Client: The target is a bacterial CarD family transcriptional regulator.

Target sequence: MFSEGDMAVYPAHGVGVIKAVETKTVGGINQSFYILEILDNSMRIMIPTDSSDNVGLRAIVGKDEVGDILDILSDRTVELGTQTWNRRYRDYMEKIKTGSVHEVAIVLRDLFLLSVDKDLSYGERKMLDTAKSLLVKEISLAQNNSEDDVTKTIEAIFS

Starting minibinder: QSYSFTPEKFEKALEELLKEIFENGDPDGYLAYEENEDGYDIFLVNFSEEIYKELLKIIKKYQ

Predicted structure:
């Protein structure tokens, strides 16, 4: 699925580069691993290639998919509901852990909309910042745009 | 939790850790590592308690 030099997204950690695909043979069984280096640090994650889908490793979205993400951020037809913050926090964390760019966009939208009505708590602000950072990095790479320009585009949706 | 190793011990520990992970399988567990001044840090993330204990034996063998 991935080759050396490919970019990929690991859930909750964000975008990385496949530095190598390594194979080991144990008892006649071949097992290969992606070596994924996260762009913002020197950490390398070893991911079995045959379980990469199960852990949610995926390619960066295509340039033509960015519009779908921005549509999610712009959607005002969805009600936020009356759930307690503890339940919403749990639901948002699960969405971020899926690695789905659409789920991360939903988290960012919901928290941004909440921030219009009130000051966000530390936990709410941190989660908003996490979701924003994940989206900004991926969209900037997909469009070959600066993170600053992508941030401005996203923030304009909510102003 | 991270576990620090010199470069030589890191290579040996990594090889044995990957063998154990492959043989016992854990769909959620993964190994990460990061270079430090004196070698490498290994991180064992999301492994089940049973598998983590086996991996820890290997860690201690090379510390």
């Amino acid at each position: 699925m991935f080759s050396e030099g490919d970019m990929a997204v690991y859930p909750a950690h964000g975008v990385g580069v496949i530095k190598a695909v390594e194979t080991k043979t144990v008892g006649g069984i071949n097992q290969s691993f992606y070596i994924l280096e996260i762009l913002d640090n020197s950490m390398r994650i070893m991911i079995p290639t045959d379980s990469s889908d199960n852990v949610g490793l995926r390619a960066i979205v295509g340039k033509d998919e960015v519009g779908d993400i921005l549509d999610i951020l712009s959607d005002r037809t969805v009600e936020l509901g009356t759930q307690t913050w503890n339940r919403r926090y749990r639901d948002y964390m699960e969405k971020i852990k899926t690695g789905s760019v659409h789920e991360v966009a939903i988290v960012l939208r919901d928290l941004f909309l909440l921030s219009v009505d009130k000051d966000l708590s530390y936990g709410e602000r941190k989660m908003l910042d996490t979701a924003k950072s994940l989206l900004v990095k991926e969209i900037s790479l997909a469009q070959n745009n600066s993170e600053d320009d992508v941030t401005k585009t996203i923030e304009a949706i909510f102003s | 939790q991270s576990y620090s190793f010199t470069p030589e011990k890191f290579e040996k520990a990594l090889e044995e850790l990957l063998k154990e992970i492959f043989e016992n399988g854990d769909p959620d567990g993964y190994l990460a590592y990061e270079e430090n001044e004196d070698g490498y840090d290994i991180f064992l993330v999301n492994f089940s308690e049973e598998i983590y204990k086996e991996l820890l034996k290997i860690i201690k063998k090379y510390q």

Consultant: All structures and binding effects here are computational predictions, not experimental measurements.

Client: The first step is L31K. Binder L31, on strand 2, shares a backbone hydrogen bond with target M46. What happens?

Consultant: The mutation is predicted to be damaging, so the starting design remains the baseline. No reliable bound arrangement emerges. Lysine could make the same backbone bond, so its charge is the likelier problem.

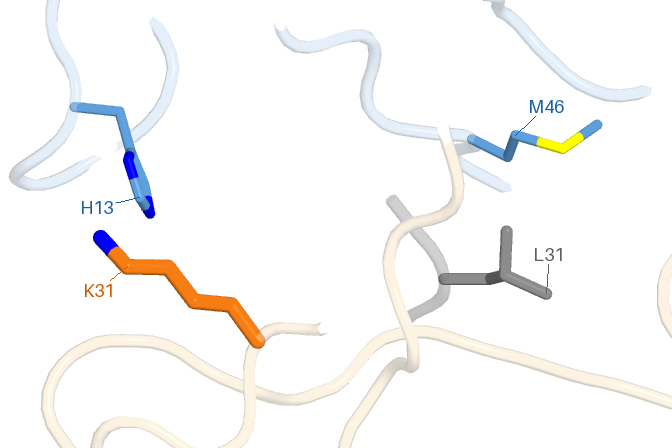
L31K overlaid on the earlier pose near target H13 and M46, with the old side chain gray, the new orange and target residues blue. Dashes in these pictures mark polar contacts in a single prediction; a bond that most other predictions lack is treated as absent in the text.

Client: What about A32W with Y33Q, along the same strand? A32 rests against target M43 and I45, while Y33 touches target R44 and M46 and pairs with the R44 backbone.

Consultant: Predicted binding is reduced, and the binder cannot be placed with confidence. Tryptophan may crowd the target, or glutamine may sacrifice aromatic packing; this step cannot separate them.

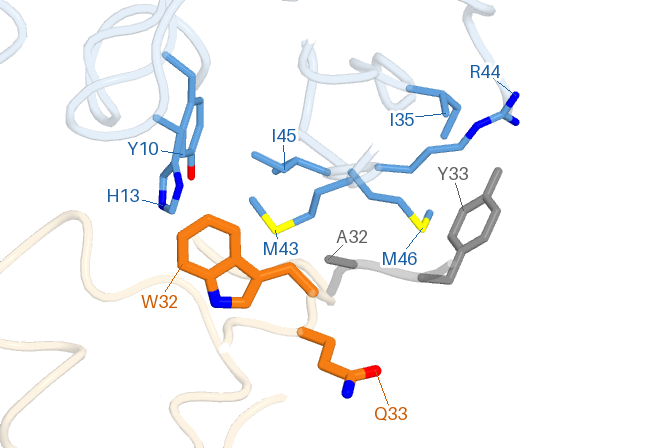
A32W and Y33Q near target M43, R44, I45 and M46.

Client: And F22Y with A32L? F22, on helix 1, meets target V26, I29 and Q31, and A32 faces target M43 and I45.

Consultant: This pair comes out behind in the prediction, again without a dependable complex. Enlarging A32 is a recurring suspect, though the added tyrosine hydroxyl could contribute.

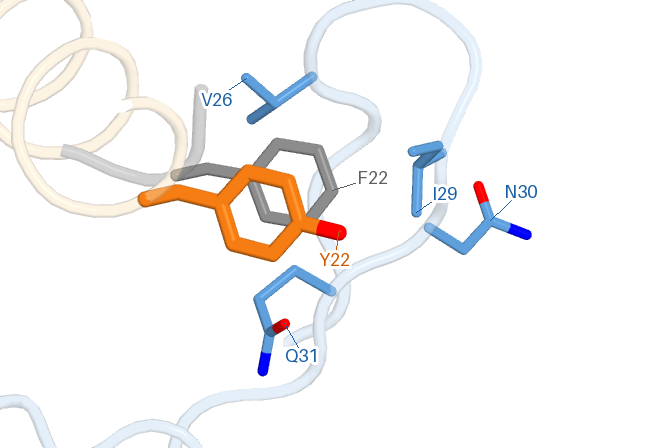
F22Y beside target V26, I29 and Q31.

Client: Next are D28K in a loop and V45L on strand 3. Neither original residue keeps steady contact with the target.

Consultant: Together they are predicted to boost binding, and they enter the baseline. L45 just grazes target H13, K28 has no lasting partner, and binder E34 loses its packing against target M43. These contacts do not explain the gain.

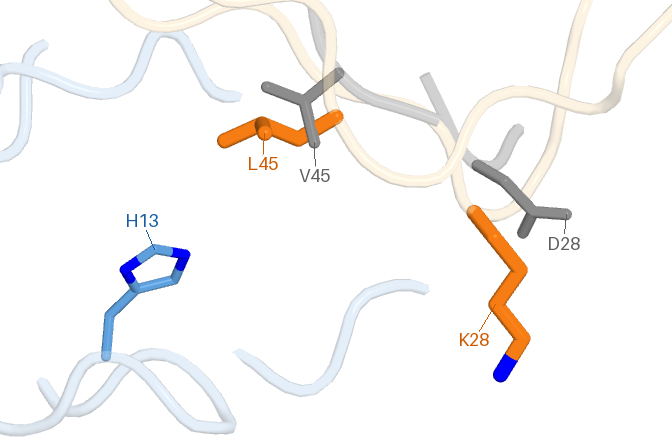
V45L and D28K with target H13.

Client: How does Y30S fare? Y30, on strand 2, lies against target Y10, H13 and I45 and hydrogen-bonds to H13.

Consultant: Predicted binding is greatly improved, making this the baseline. S30 touches and hydrogen-bonds to target Y10. Binder L45 now packs against target Y10 and H13, and E34 regains target M43, although binder K19 leaves target V26. Removing the bulky ring probably lets the neighbors settle closer.

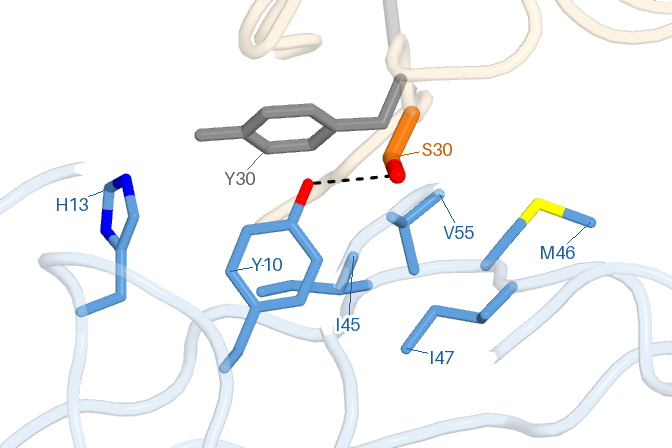
Y30S among target Y10, H13 and I45.

Client: Then K28Y with A32I? K28 now brushes target Y10, N54 and V55, and A32 still meets target M43 and I45.

Consultant: They are predicted to be severely damaging, leaving no trustworthy placement. Every larger residue tried at binder position 32 accompanies a loss, suggesting a tight space, though none is tested alone.

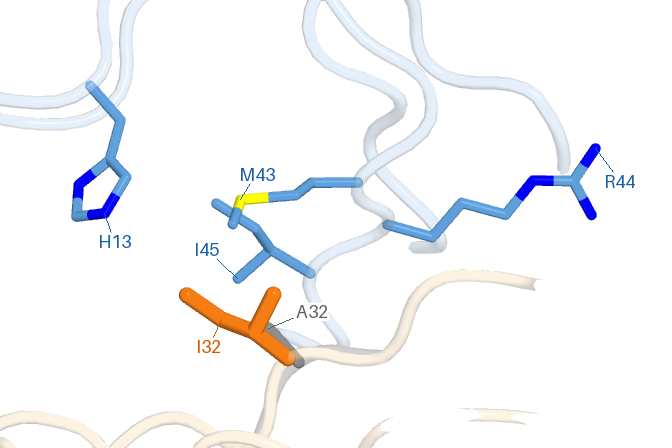
A32I facing target M43 and I45.

Client: What of E34I and L45F? E34, on strand 2, contacts target S42 and M43, hydrogen-bonding to S42. L45 sits against target Y10, H13 and I45.

Consultant: Predicted binding is essentially unchanged, so the baseline stays. I34 keeps only target M43, while F45 touches target Y10, H13 and M43. That patch seems to accept either large hydrophobic side chain.

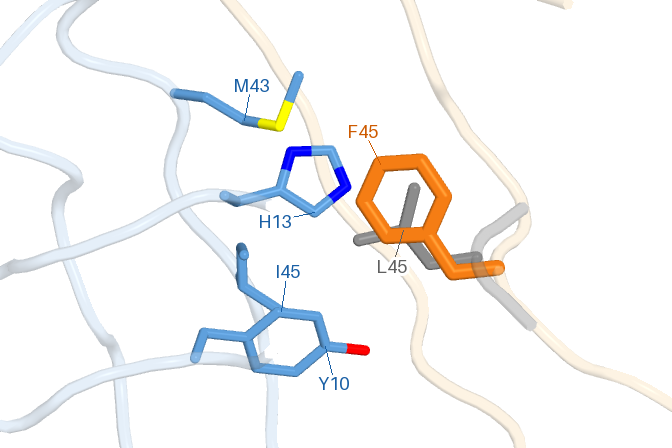
L45F near target Y10, H13, M43 and I45.

Client: The next step pairs F22Q with K28M. F22 covers target V26, I29 and Q31, while K28 skims target Y10, N54 and V55.

Consultant: The pair is predicted to be tolerated but is not kept. Q22 retains only target V26, and M28 lightly touches target N54 and V55. The ring's wider contacts appear dispensable here.

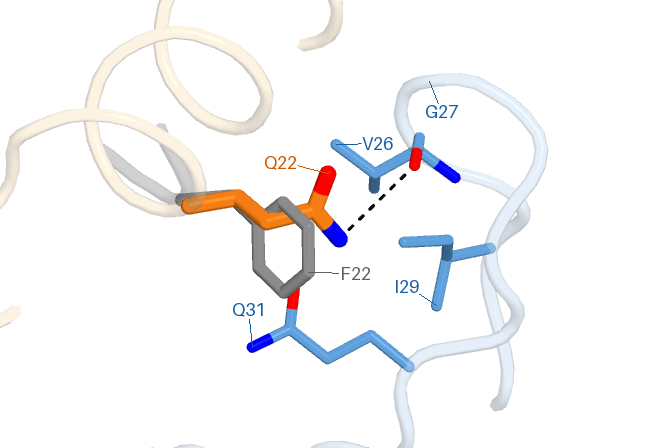
F22Q beside target V26, I29 and Q31.

Client: How about S30Y with L31I? S30 hydrogen-bonds to target Y10, and L31 pairs with the backbone of target M46.

Consultant: They are predicted to diminish binding. I31 keeps the backbone bond and Y30 recovers its earlier contacts, but binder L45 loses target Y10, H13 and I45. Tyrosine plausibly competes with L45 for that surface.

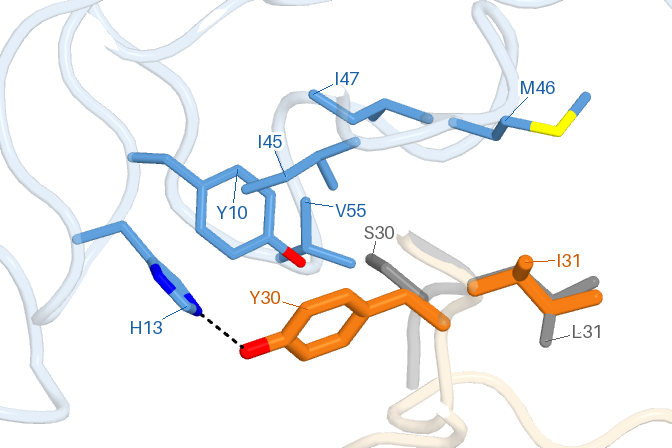
S30Y and L31I near target Y10, H13, I45 and M46.

Client: And E15N? E15 is on helix 1, with no persistent target contact.

Consultant: Predicted binding is about the same, and the baseline holds. N15 also makes no steady contact, which probably explains the indifference.

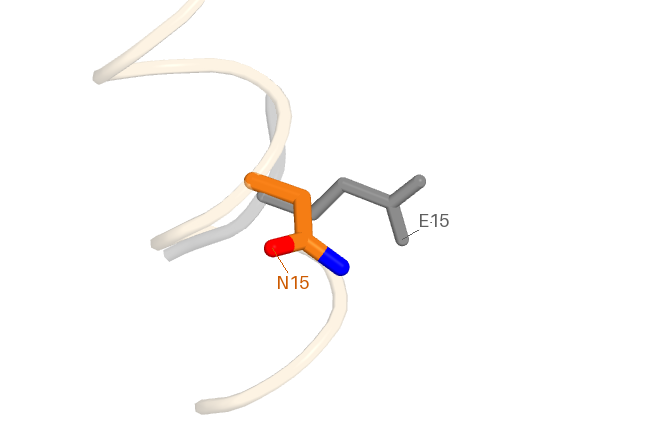
E15N, with no target residue near enough to draw.

Client: E20L and I21A also change helix 1 residues that lack steady target contacts. What follows?

Consultant: These come out level in the prediction and are not carried forward. Neither replacement engages the target, so both positions seem peripheral.

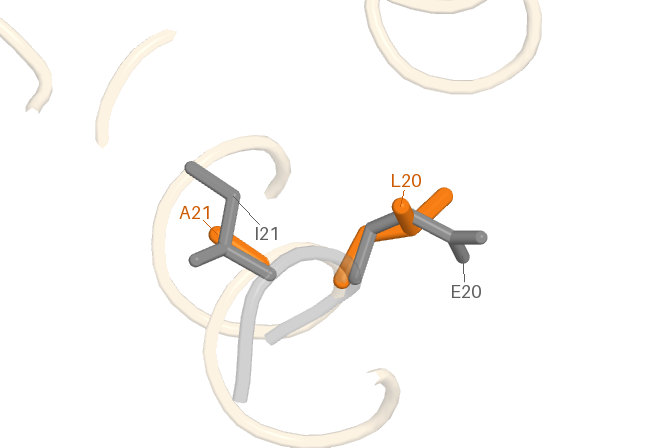
E20L and I21A, with no target residue in drawing range.

Client: What about D26M with L31I? Loop residue D26 has no regular target partner, and L31 has its backbone bond to target M46.

Consultant: This combination is predicted to be advantageous and becomes the baseline. Binder M26 packs against target S51 and makes a backbone hydrogen bond to target N54, while I31 preserves the strand pairing. Binder K28 settles against target N54, S30 adds a backbone bond to target Y10, and N46 bonds to the backbone of target P11, though L18 loses target M46. Better loop anchoring is a likely reason, but neither mutation is isolated.

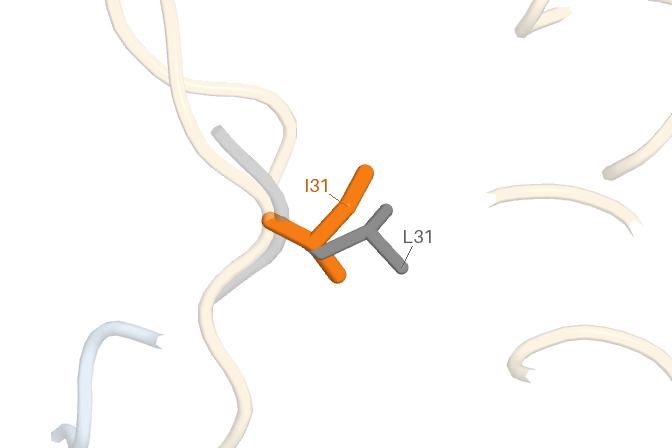
L31I, with no target residue close enough to show.

Client: Next come L14V and N46M. L14, on helix 1, touches target M46, and loop residue N46 has that bond to target P11.

Consultant: They are predicted to be tolerated, without displacing the baseline. V14 still reaches target M46, the new methionine meets target K97, and S30 loses its backbone bond to target Y10. New packing may offset the lost hydrogen bonds.

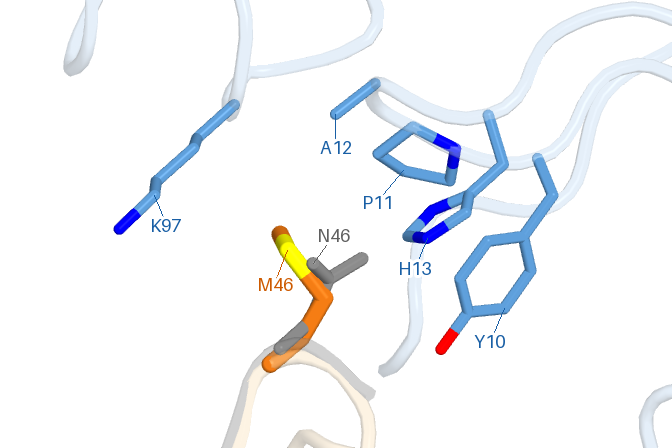
N46M near target Y10, P11 and K97.

Client: And K28A with N46R? K28 leans on target N54, and N46 bonds to target P11.

Consultant: Predicted binding is sharply reduced. A28 only grazes target S51, while R46 contacts target V55 and bonds to its backbone. Binder M26 and S30 lose their backbone bonds to target N54 and Y10, and E34 loses its bond to target S42. Such scattered losses suggest that the binder shifts, and either mutation could be responsible.

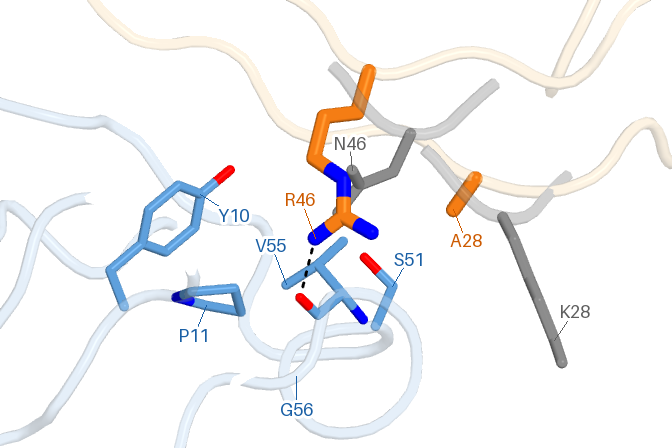
N46R and K28A near target P11, S51 and V55, with the old binder overlaid on the new pose.

Client: What happens with Y33L and N46Y? Y33 lies against target R44 and M46 and pairs with the R44 backbone; N46 bonds to target P11.

Consultant: The variant comes out far behind in the prediction, with no convincing bound structure. Losing the ring at binder position 33 may weaken the strand's packing, although a bulky tyrosine in the loop could also interfere.

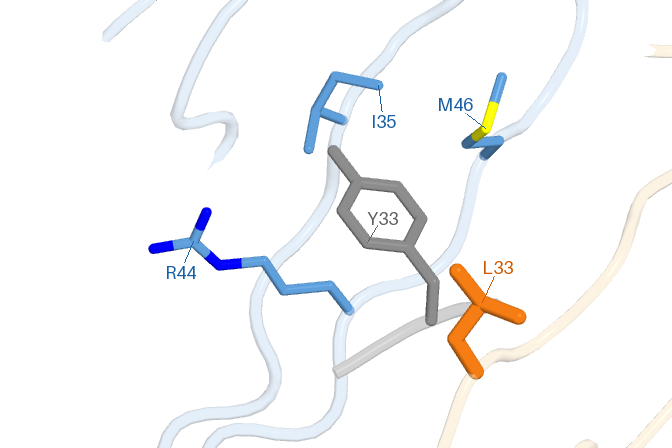
Y33L beside target I35, R44 and M46.

Client: How does E34I do alone? E34 touches target S42 and M43 and hydrogen-bonds to S42.

Consultant: Predicted binding is effectively unchanged, so E34 stays. I34 contacts only target M43, implying that the S42 bond adds little or that hydrophobic packing replaces it.

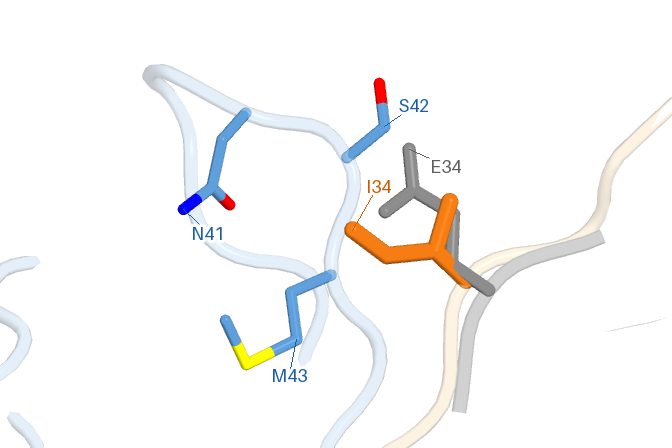
E34I near target N41, S42 and M43.

Client: Which design is best overall?

Consultant: The one carrying D26M, D28K, Y30S, L31I and V45L. It comes out far ahead of the start in the prediction, with a confidently modelled interface.

Final sequence: QSYSFTPEKFEKALEELLKEIFENGMPKGSIAYEENEDGYDIFLLNFSEEIYKELLKIIKKYQ

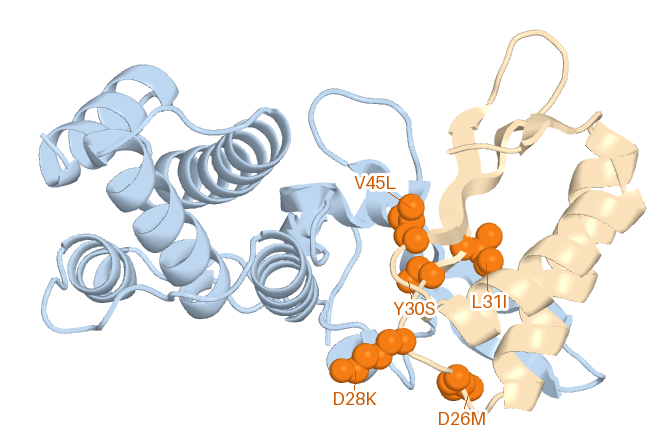
The final complex, with the target pale blue, the binder pale orange and side chains that differ from the start as orange spheres.

Client: What does this target want from a binder?

Consultant: The predictions favor a strand whose positions 31 and 33 pair with the backbone of target M46 and R44. Along it, they favor a small polar serine at 30 facing target Y10, the clearest single gain, and leucine or isoleucine at 31. Alanine at 32 and tyrosine at 33 look worth keeping, though that evidence comes from paired mutations.

Beside the strand, leucine or phenylalanine at binder position 45 suits target Y10 and H13. Binder M26 and K28 add loop contacts around target S51 and N54, and N46 reaches target P11. Hydrophobic L14, L18 and F22 on the binder's helix cover target M46, F33 and V26, with some latitude at binder positions 14 and 22, as at 34.

The predictions argue against tyrosine at binder position 30, lysine at 31 and probably bulk at 32, as well as K28A with N46R and Y33L with N46Y.